Interviewer: What is the target?

Designer: Natterin-3 from termites, possibly just one domain of it. The site is a patch of beta strands and adjoining loops, and the binder is a nanobody. Every structure and binding outcome here is a prediction from modelled complexes, with nothing measured.

Interviewer: Here is the target sequence: MSGACWVGAAYGSVPEGAVHAGYDKDGGRLFVGRTFYESDIMPAKIVPNQGTAYVSYDGQEHPVMHYEVLCNVESLWKTARDGRVPPNALHVGCTKIGERLYVGRVSHDGTLTPGKVHPSHRVCYIPYDGLEIPFKEYEVLVTK

And the starting nanobody: EVQLVESGGGLVQAGGSLRLSCVASGITISNDVVAWYRQPPGNERDWVALIFNGKNYYADSVKGRFTVSRDNAKNTLYLQMNSLEPEDTATYYCFDLDRDIWGQGTLVTVSS

Folding the sequences together gives this model.
């Protein structure tokens, strides 16, 4: 049973109950989102302190102003690698051809940054500092 | 029992119209990300149209010709296909992203 609750939001806003993903360099909290981008539904990094969210695509980090926020879910983060996801990973998005995308996160450059696990590419990508950065080791958002 | 069941496919001449329906049972799709995909014979599956965050999105190849809609009272997703072309020939699938459920598909054949 999917317990996920997605709430539409914009311009960095997050509602009560938003799922925390990590922290930016300035200590600001980062949250889990998703949005439509380039024919995919993909995970987004919501950055309230900057009034925006970001996705990673085609080697770059892209700002997106409208998104849905993951809310009101008891969730856990489990280590994974090489595009693998545990059986109870939260399926958040999909590519234009229907491949499932999942929420990951990576400790990088003093941050804990959420991103997208792309199983066929065998990585988790994060949007960071203008770039889409791939990581073979990451944590995956799972549900109890 | 949870399922998505497509209907409305068939043989139609180029320039014609068809309306596909996807009836959901065992779940409610009113707040879900729902989509139509299609798989042409011998080719990869590709998205056609979807509803996300209250907005309708279309692949460039169908924009202006196809319309996606959802009737929450009937728990049904629709695809209105106008000005059909032979290149629209495919099996059309209904998909609920949030439930991770695909329908079985309905075949649309567009003859010249």
């Amino acid at each position: 049973m999917s317990g996920a609750c997605w709430v539409g939001a914009a311009y960095g806003s997050v509602p009560e109950g938003a799922v925390h993903a990590g922290y930016d360099k300035d200590g600001g909290r980062l949250f889990v989102g998703r949005t439509f981008y380039e024919s995919d539904i993909m995970p987004a990094k919501i950055v309230p302190n900057q009034g925006t969210a970001y996705v990673s695509y085609d080697g770059q980090e892209h700002p997106v102003m409208h998104y849905e926020v993951l809310c009101n879910v008891e969730s856990l983060w489990k280590t994974a690698r090489d595009g693998r996801v545990p059986p109870n990973a939260l399926h958040v998005g999909c590519t234009k051809i229907g491949e499932r995308l999942y929420v990951g996160r990576v400790s990088h450059d003093g941050t804990l940054t959420p991103g997208k696990v792309h199983p066929s590419h065998r990585v988790c990508y994060i949007p960071y500092d203008g770039l889409e950065i791939p990581f073979k080791e990451y944590e995956v958002l799972v549900t109890k | 029992e949870v399922q998505l069941v497509e209907s409305g496919g068939g043989l139609v001449q180029a320039g014609g119209s068809l309306r596909l329906s996807c009836v959901a049972s065992g779940i409610t799709i009113s707040n879900d990300v729902v989509a139509w995909y299609r798989q042409p014979p011998g080719n990869e599956r590709d998205w056609v149209a979807l509803i996300f965050n209250g907005k309708n999105y279309y692949a460039d190849s169908v924009k202006g010709r196809f319309t996606v809609s959802r009737d929450n009272a009937k728990n049904t997703l629709y695809l209105q296909m106008n000005s059909l072309e032979p290149e629209d020939t495919a099996t059309y699938y209904c998909f609920d992203l949030d439930r991770d459920i695909w329908g079985q598909g309905t075949l649309v054949t567009v003859s010249s």

How do they meet?

Designer: Numbering sequentially along each chain, without an antibody scheme, the nanobody's CDR2 loop covers the target's Phe36 and Ile41. CDR3 reaches the target's Arg34, His91 to Cys94, and Arg100, while the framework lies along its Thr95 to Gly98. Each step mutates the running best, initially this design.

Interviewer: What happens with the binder's valine 33 to aspartate and tyrosine 57 to leucine?

Designer: The result is a far poorer predicted binder. Val33, in CDR1, touches the target's Ile41. Aspartate trades that for a salt bridge with Arg34 but sits near the target's Glu68, which probably repels it. Leu57, in CDR2, still meets the target's Phe36, so either mutation could be responsible.

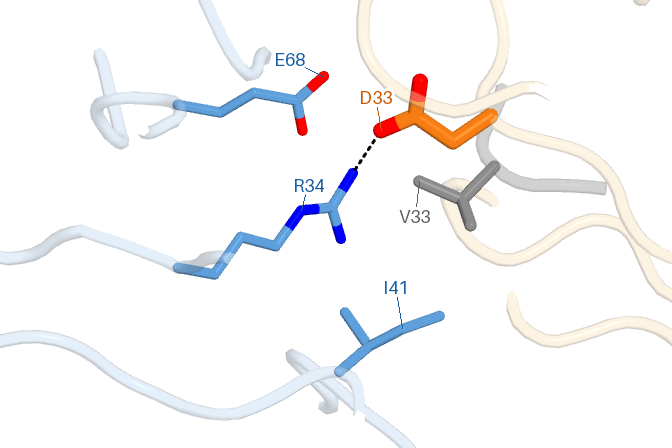
Valine 33 to aspartate near the target's Arg34, Ile41 and Glu68, with the old side chain gray, the new one orange and target residues blue. Only one of the repeated predictions is pictured each time, with dashes for its possible hydrogen bonds; only those that persist from model to model count as bonds in the text.

Interviewer: And leucine 50 to phenylalanine with tyrosine 57 to glycine?

Designer: That makes a far poorer predicted binder, with no reliable placement on the target. Both original CDR2 side chains rest against the target's Phe36, and Leu50 also meets Ile41. Glycine removes a ring from that hydrophobic cover, a plausible but unconfirmed cause.

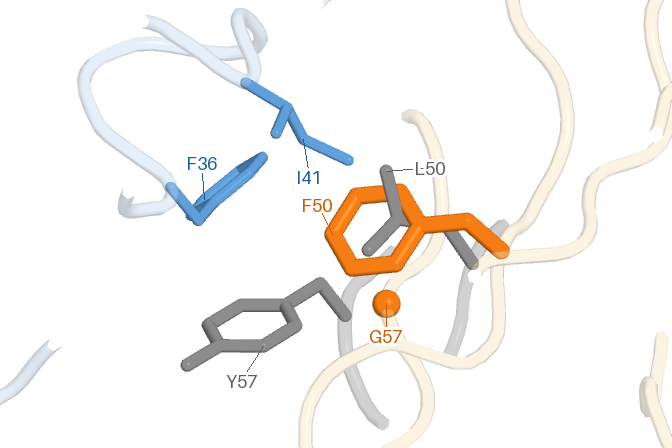
Leucine 50 to phenylalanine and tyrosine 57 to glycine, with the target's Phe36 and Ile41.

Interviewer: In CDR3, what about phenylalanine 95 to glycine and aspartate 98 to glutamate?

Designer: Predicted binding is far poorer, and the pose is uncertain. Phe95 lies against the target's Cys94 and Arg100, while Asp98 pairs with its Arg34. Glutamate keeps the charge, so losing the ring seems the harsher change.

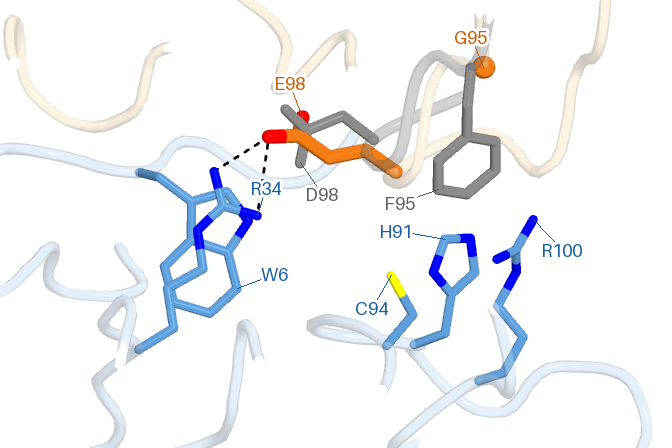
Phenylalanine 95 to glycine and aspartate 98 to glutamate, with the target's Arg34, Cys94 and Arg100.

Interviewer: How about leucine 50 to tyrosine and phenylalanine 52 to leucine?

Designer: This is a far better predicted binder and becomes the running best. Tyr50 keeps the target's Phe36 and Ile41, adds Ser39 and Cys94, and hydrogen-bonds to the Ser39 backbone. A ring with a hydroxyl tip seems to suit a hydrophobic patch with a polar rim. The smaller Leu52 retains the target's Thr35, Phe36 and Ile41 but leaves Arg34 and Glu68. The mutations share the credit.

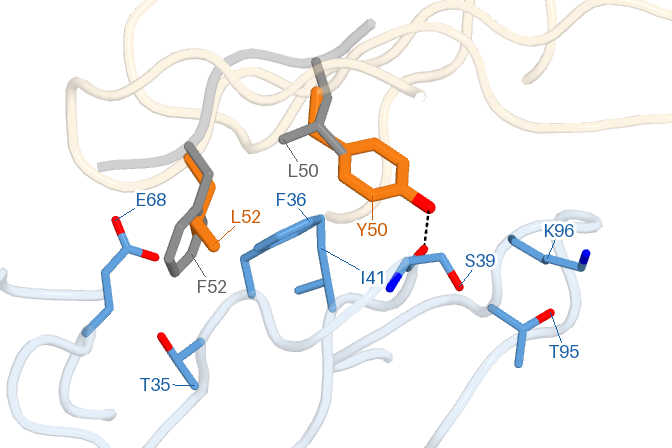
Leucine 50 to tyrosine and phenylalanine 52 to leucine, with the target's Thr35, Phe36, Ser39 and Ile41.

Interviewer: What comes of phenylalanine 95 to tyrosine and arginine 99 to histidine?

Designer: A better predicted binder, so both CDR3 mutations carry forward into the running best. Tyr95 stays on the target's Cys94 but leaves Arg100. His99 loses arginine's hydrogen bond to the target's Ser2 and finds no lasting partner. These contacts don't explain the gain.

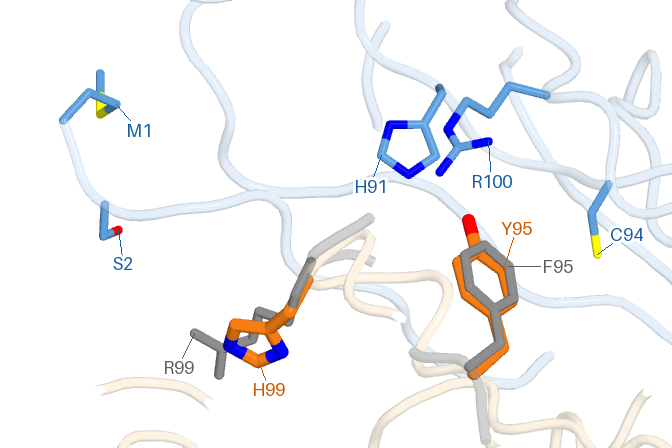
Phenylalanine 95 to tyrosine and arginine 99 to histidine, with the target's Ser2, Cys94 and Arg100.

Interviewer: Take asparagine 53 to alanine with aspartate 100 to glutamine.

Designer: The pair gives a poorer predicted binder. In CDR2, alanine still touches the target's Glu68 but loses asparagine's hydrogen bond to the Tyr67 backbone. In CDR3, neutral glutamine reduces a salt bridge with the target's Arg100 to a hydrogen bond. Either loss could matter.

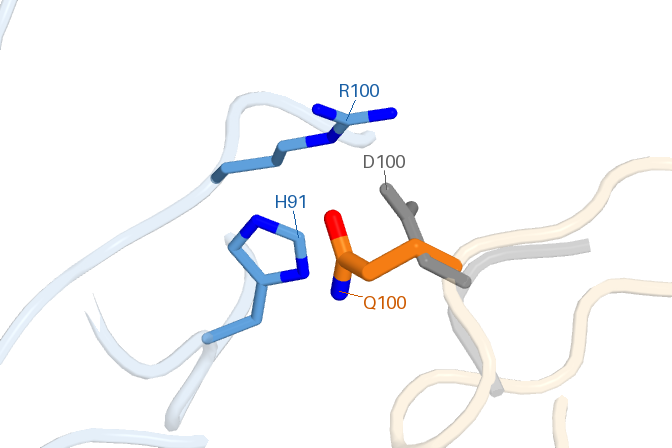
Aspartate 100 to glutamine, with the target's His91 and Arg100.

Interviewer: And leucine 52 to phenylalanine with aspartate 100 to serine?

Designer: Predicted binding is about the same, and the running best stands. Phe52 regains the target's Arg34, Phe36 and Glu68, while Ser100 exchanges the salt bridge for a hydrogen bond to the target's His91. The effects may cancel, or both positions may have some latitude. That hints that Tyr50 drives the earlier CDR2 gain.

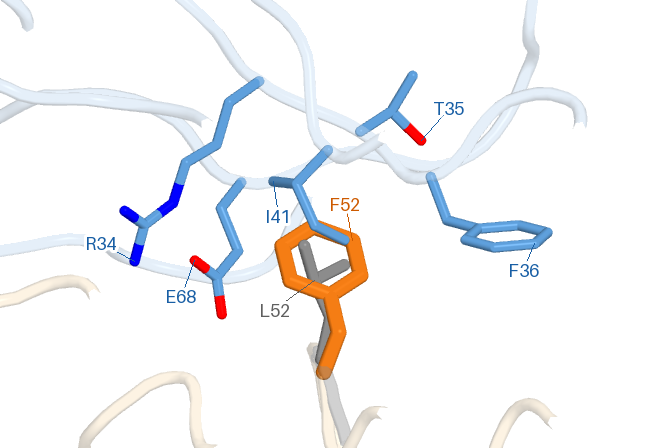
Leucine 52 to phenylalanine, with the target's Arg34, Phe36, Ile41 and Glu68.

Interviewer: What about asparagine 53 to arginine and leucine 97 to asparagine?

Designer: The design becomes a far poorer predicted binder. Leu97, in CDR3, nestles against the target's Ile41, Val92, Gly93 and Cys94. Asparagine gives up that packing for hydrogen bonds to His91 and the Val92 backbone, probably a bad trade on a nonpolar surface. Arg53 touches the target's Gly8 and Glu68 without forming a salt bridge, and loses the Tyr67 bond.

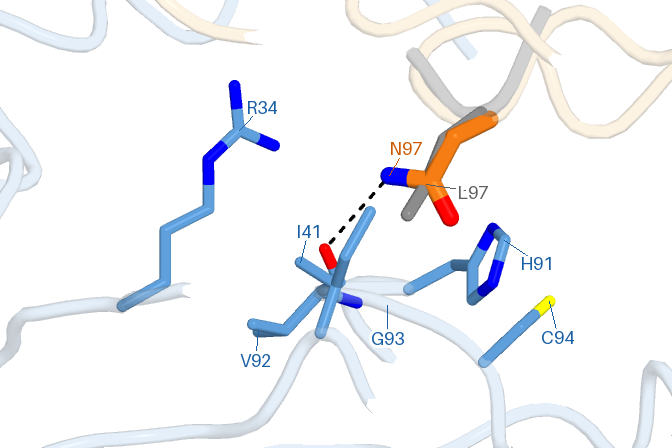
Leucine 97 to asparagine, with the target's Ile41, His91, Val92, Gly93 and Cys94.

Interviewer: How do tyrosine 57 to asparagine and aspartate 100 to glycine fare?

Designer: They yield a far poorer predicted binder. Asn57 still touches the target's Phe36, but a small amide probably covers it less well than a ring. Gly100 keeps only a backbone hydrogen bond to the target's Arg100. Since the serine variant copes without the salt bridge, suspicion falls on position 57 or glycine's flexibility.

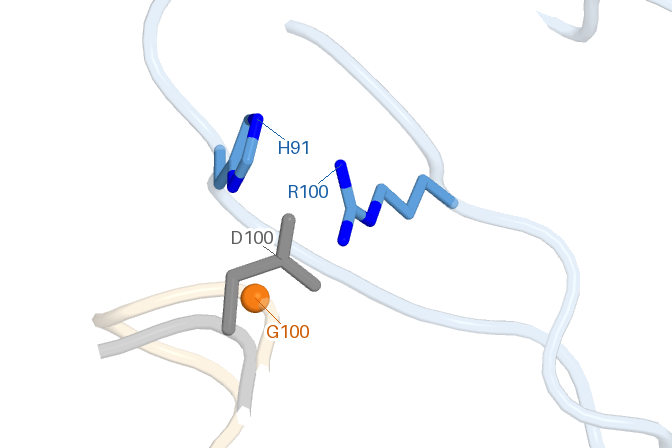
Aspartate 100 to glycine, with the target's His91 and Arg100.

Interviewer: Suppose we take tyrosine 57 to leucine and leucine 97 to glycine.

Designer: We get a far poorer predicted binder. Gly97 makes backbone hydrogen bonds to the target's His91 and Arg100 but has no side chain to cover Ile41 and Cys94. Leu57 stays on the target's Phe36, while the binder's Asp98 loses its salt bridge. The vacated hydrophobic patch is a likely cost.

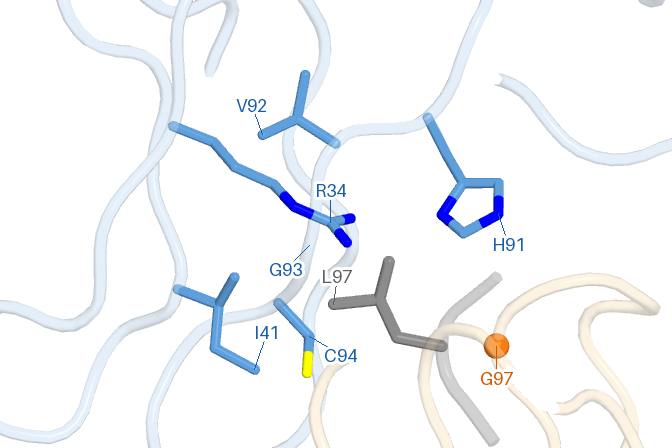
Leucine 97 to glycine, with the target's Ile41, His91, Val92 and Cys94.

Interviewer: What of valine 33 to glutamate and leucine 97 to tryptophan?

Designer: Far poorer as a predicted binder. Val33 touches the target's Arg34 in the running best. Glutamate forms a salt bridge there and hydrogen-bonds to His91, but the binder's Asp98 loses its own bridge, perhaps through competition. Trp97 keeps the target's Ile41, Gly93 and Cys94 but misses Val92, and may be too bulky.

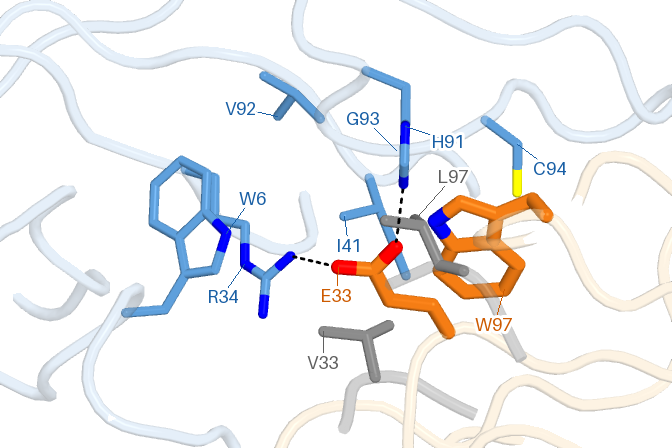
Valine 33 to glutamate and leucine 97 to tryptophan, with the target's Arg34, Ile41, His91 and Val92.

Interviewer: And tyrosine 57 to valine with aspartate 98 to proline?

Designer: Together they make a far poorer predicted binder. Proline replaces the salt bridge to the target's Arg34 with a backbone hydrogen bond to His91, and may constrain CDR3. Valine still reaches the target's Phe36 but offers less surface. The costs can't be separated.

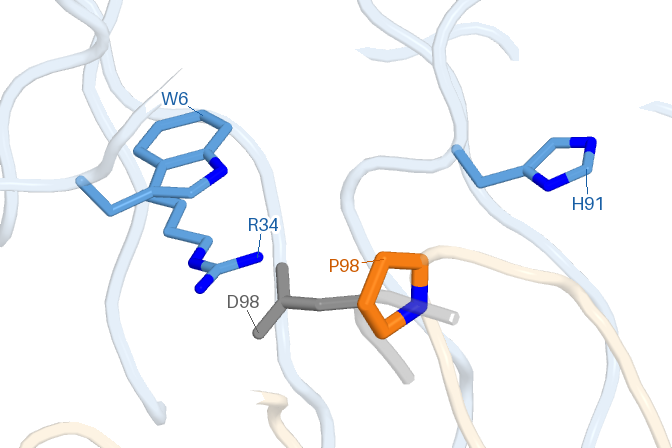
Aspartate 98 to proline, with the target's Trp6, Arg34 and His91.

Interviewer: Consider valine 33 to isoleucine and asparagine 53 to serine.

Designer: That is an about equally good predicted binder, and neither mutation is kept. Ile33 holds the target's Arg34 and adds Ile41. Ser53 hydrogen-bonds to the target's Glu68 instead of the Tyr67 backbone. Each preserves its position's chemical character, which may explain the tolerance.

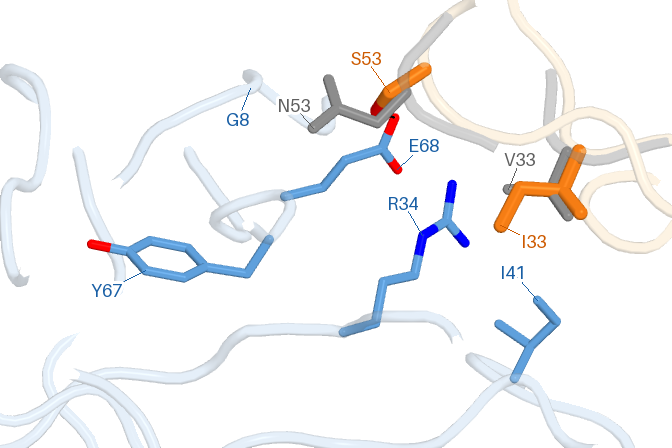
Valine 33 to isoleucine and asparagine 53 to serine, with the target's Arg34, Ile41, Tyr67 and Glu68.

Interviewer: What follows from asparagine 53 to aspartate and leucine 97 to phenylalanine?

Designer: A far poorer predicted binder. Asp53 loses the bond to the target's Tyr67 and puts negative charge beside Glu68. Phe97, like tryptophan, keeps the target's Ile41, Gly93 and Cys94 but misses Val92. Repulsion and a mismatched shape may both contribute.

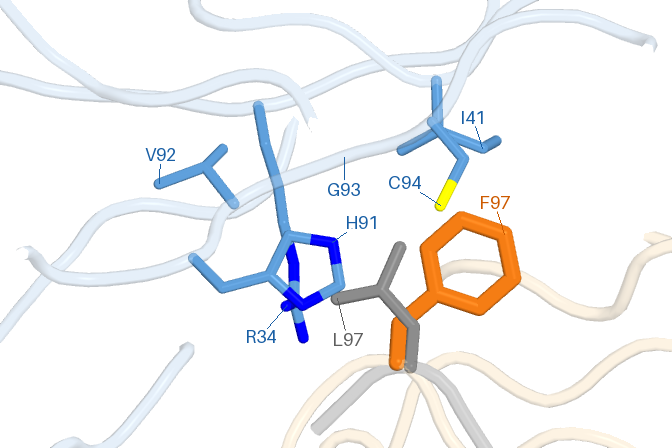
Leucine 97 to phenylalanine, with the target's Ile41, Val92, Gly93 and Cys94.

Interviewer: And asparagine 53 to valine with leucine 97 to threonine?

Designer: Predicted binding comes out far poorer. Of leucine's partners on the target, the shorter, more polar threonine retains only Gly93, probably leaving the patch underfilled. Val53 touches the target's Glu68 and bonds to it through its own backbone, but loses Tyr67.

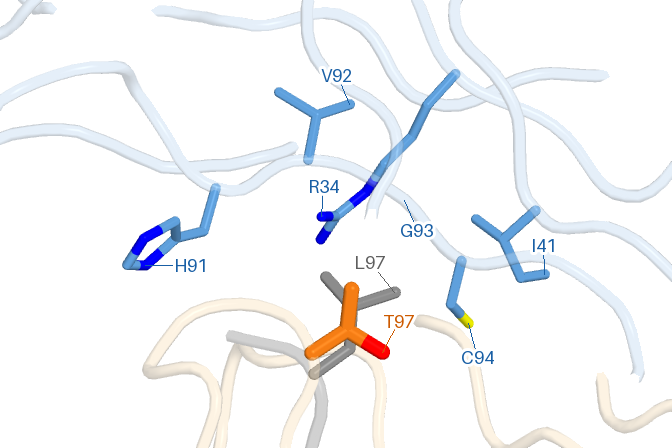
Leucine 97 to threonine, with the target's Ile41, Val92, Gly93 and Cys94.

Interviewer: How about valine 33 to leucine and aspartate 100 to phenylalanine?

Designer: This variant is a far poorer predicted binder, with no dependable pose. Phenylalanine cannot replace aspartate's charge pairing with the target's Arg100 and may crowd His91. Leucine also branches differently from the valine beside the target's Arg34. The cause stays open.

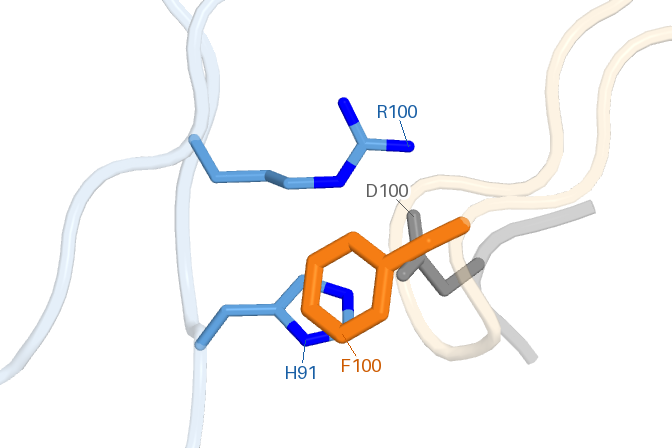
Aspartate 100 to phenylalanine, laid onto the earlier design's pose, with the target's His91 and Arg100.

Interviewer: What do tyrosine 50 to phenylalanine and tyrosine 95 to lysine do?

Designer: They produce a far poorer predicted binder whose position on the target is unresolved. Phe50 lacks the hydroxyl that bonds to the target's Ser39 backbone. Lys95 replaces the ring on the target's Cys94 with a positive charge, possibly unwelcome near Arg100.

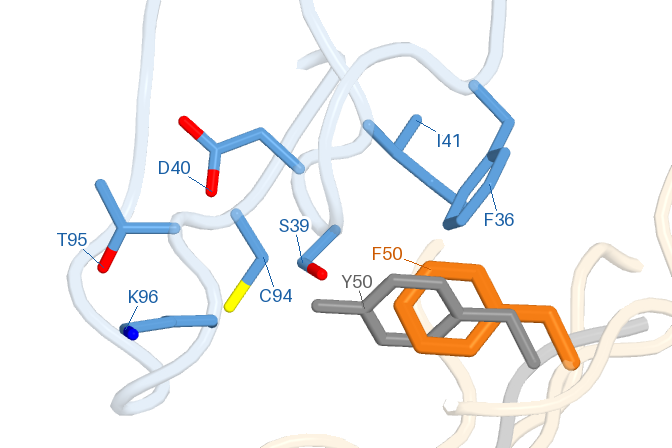
Tyrosine 50 to phenylalanine, with the target's Phe36, Ser39, Ile41 and Cys94.

Interviewer: And valine 33 to isoleucine with tyrosine 95 to lysine?

Designer: Here too the predicted binder is far poorer, without a trustworthy pose. Isoleucine beside the target's Arg34 is tolerated when paired with Ser53, so lysine in place of the ring on the target's Cys94 is the likelier cause. It could explain the previous step too.

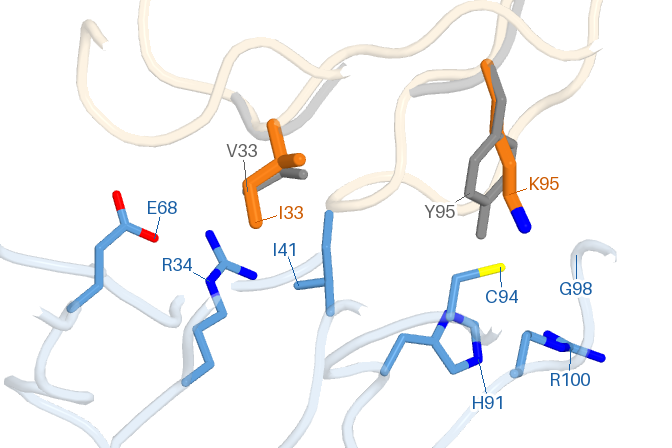
Valine 33 to isoleucine and tyrosine 95 to lysine, with the target's Arg34, Ile41, Cys94 and Arg100.

Interviewer: Which design is best overall?

Designer: The one combining leucine 50 to tyrosine, phenylalanine 52 to leucine, phenylalanine 95 to tyrosine and arginine 99 to histidine. It is a far better predicted binder than the start, with a confidently modelled interface.

Its sequence is: EVQLVESGGGLVQAGGSLRLSCVASGITISNDVVAWYRQPPGNERDWVAYILNGKNYYADSVKGRFTVSRDNAKNTLYLQMNSLEPEDTATYYCYDLDHDIWGQGTLVTVSS

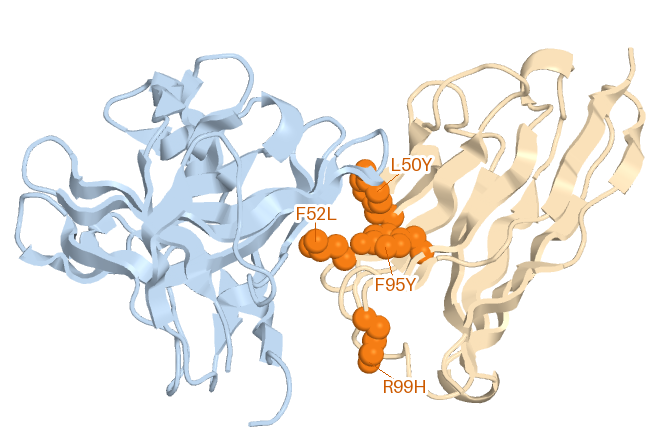
The whole final complex, with the target pale blue, the binder pale orange and side chains that differ from the start as orange spheres.

Interviewer: So what does this target want from a binder?

Designer: With the caution that mutations come in pairs, the predictions favor close hydrophobic cover of the target's Phe36, Ile41 and Cys94. On the binder, that means tyrosine at 50, which also bonds to the rim, leucine or phenylalanine at 52, tyrosine at 57, an aromatic ring at 95 and leucine at 97. Every variant replacing Tyr57 or Leu97 is a far poorer predicted binder.

Around that core, they favor valine or isoleucine at 33, asparagine or serine at 53, and Asp98 facing the target's Arg34. Position 100 suits aspartate, or serine alongside Phe52. The binder's framework residues Tyr37, Arg45 and Trp47, never mutated here, hydrogen-bond to the target's backbone from Thr95 to Ile97.

The predictions argue against acids at 33 or 53, lysine or glycine at 95, and trading hydrophobic fit for extra polar bonds.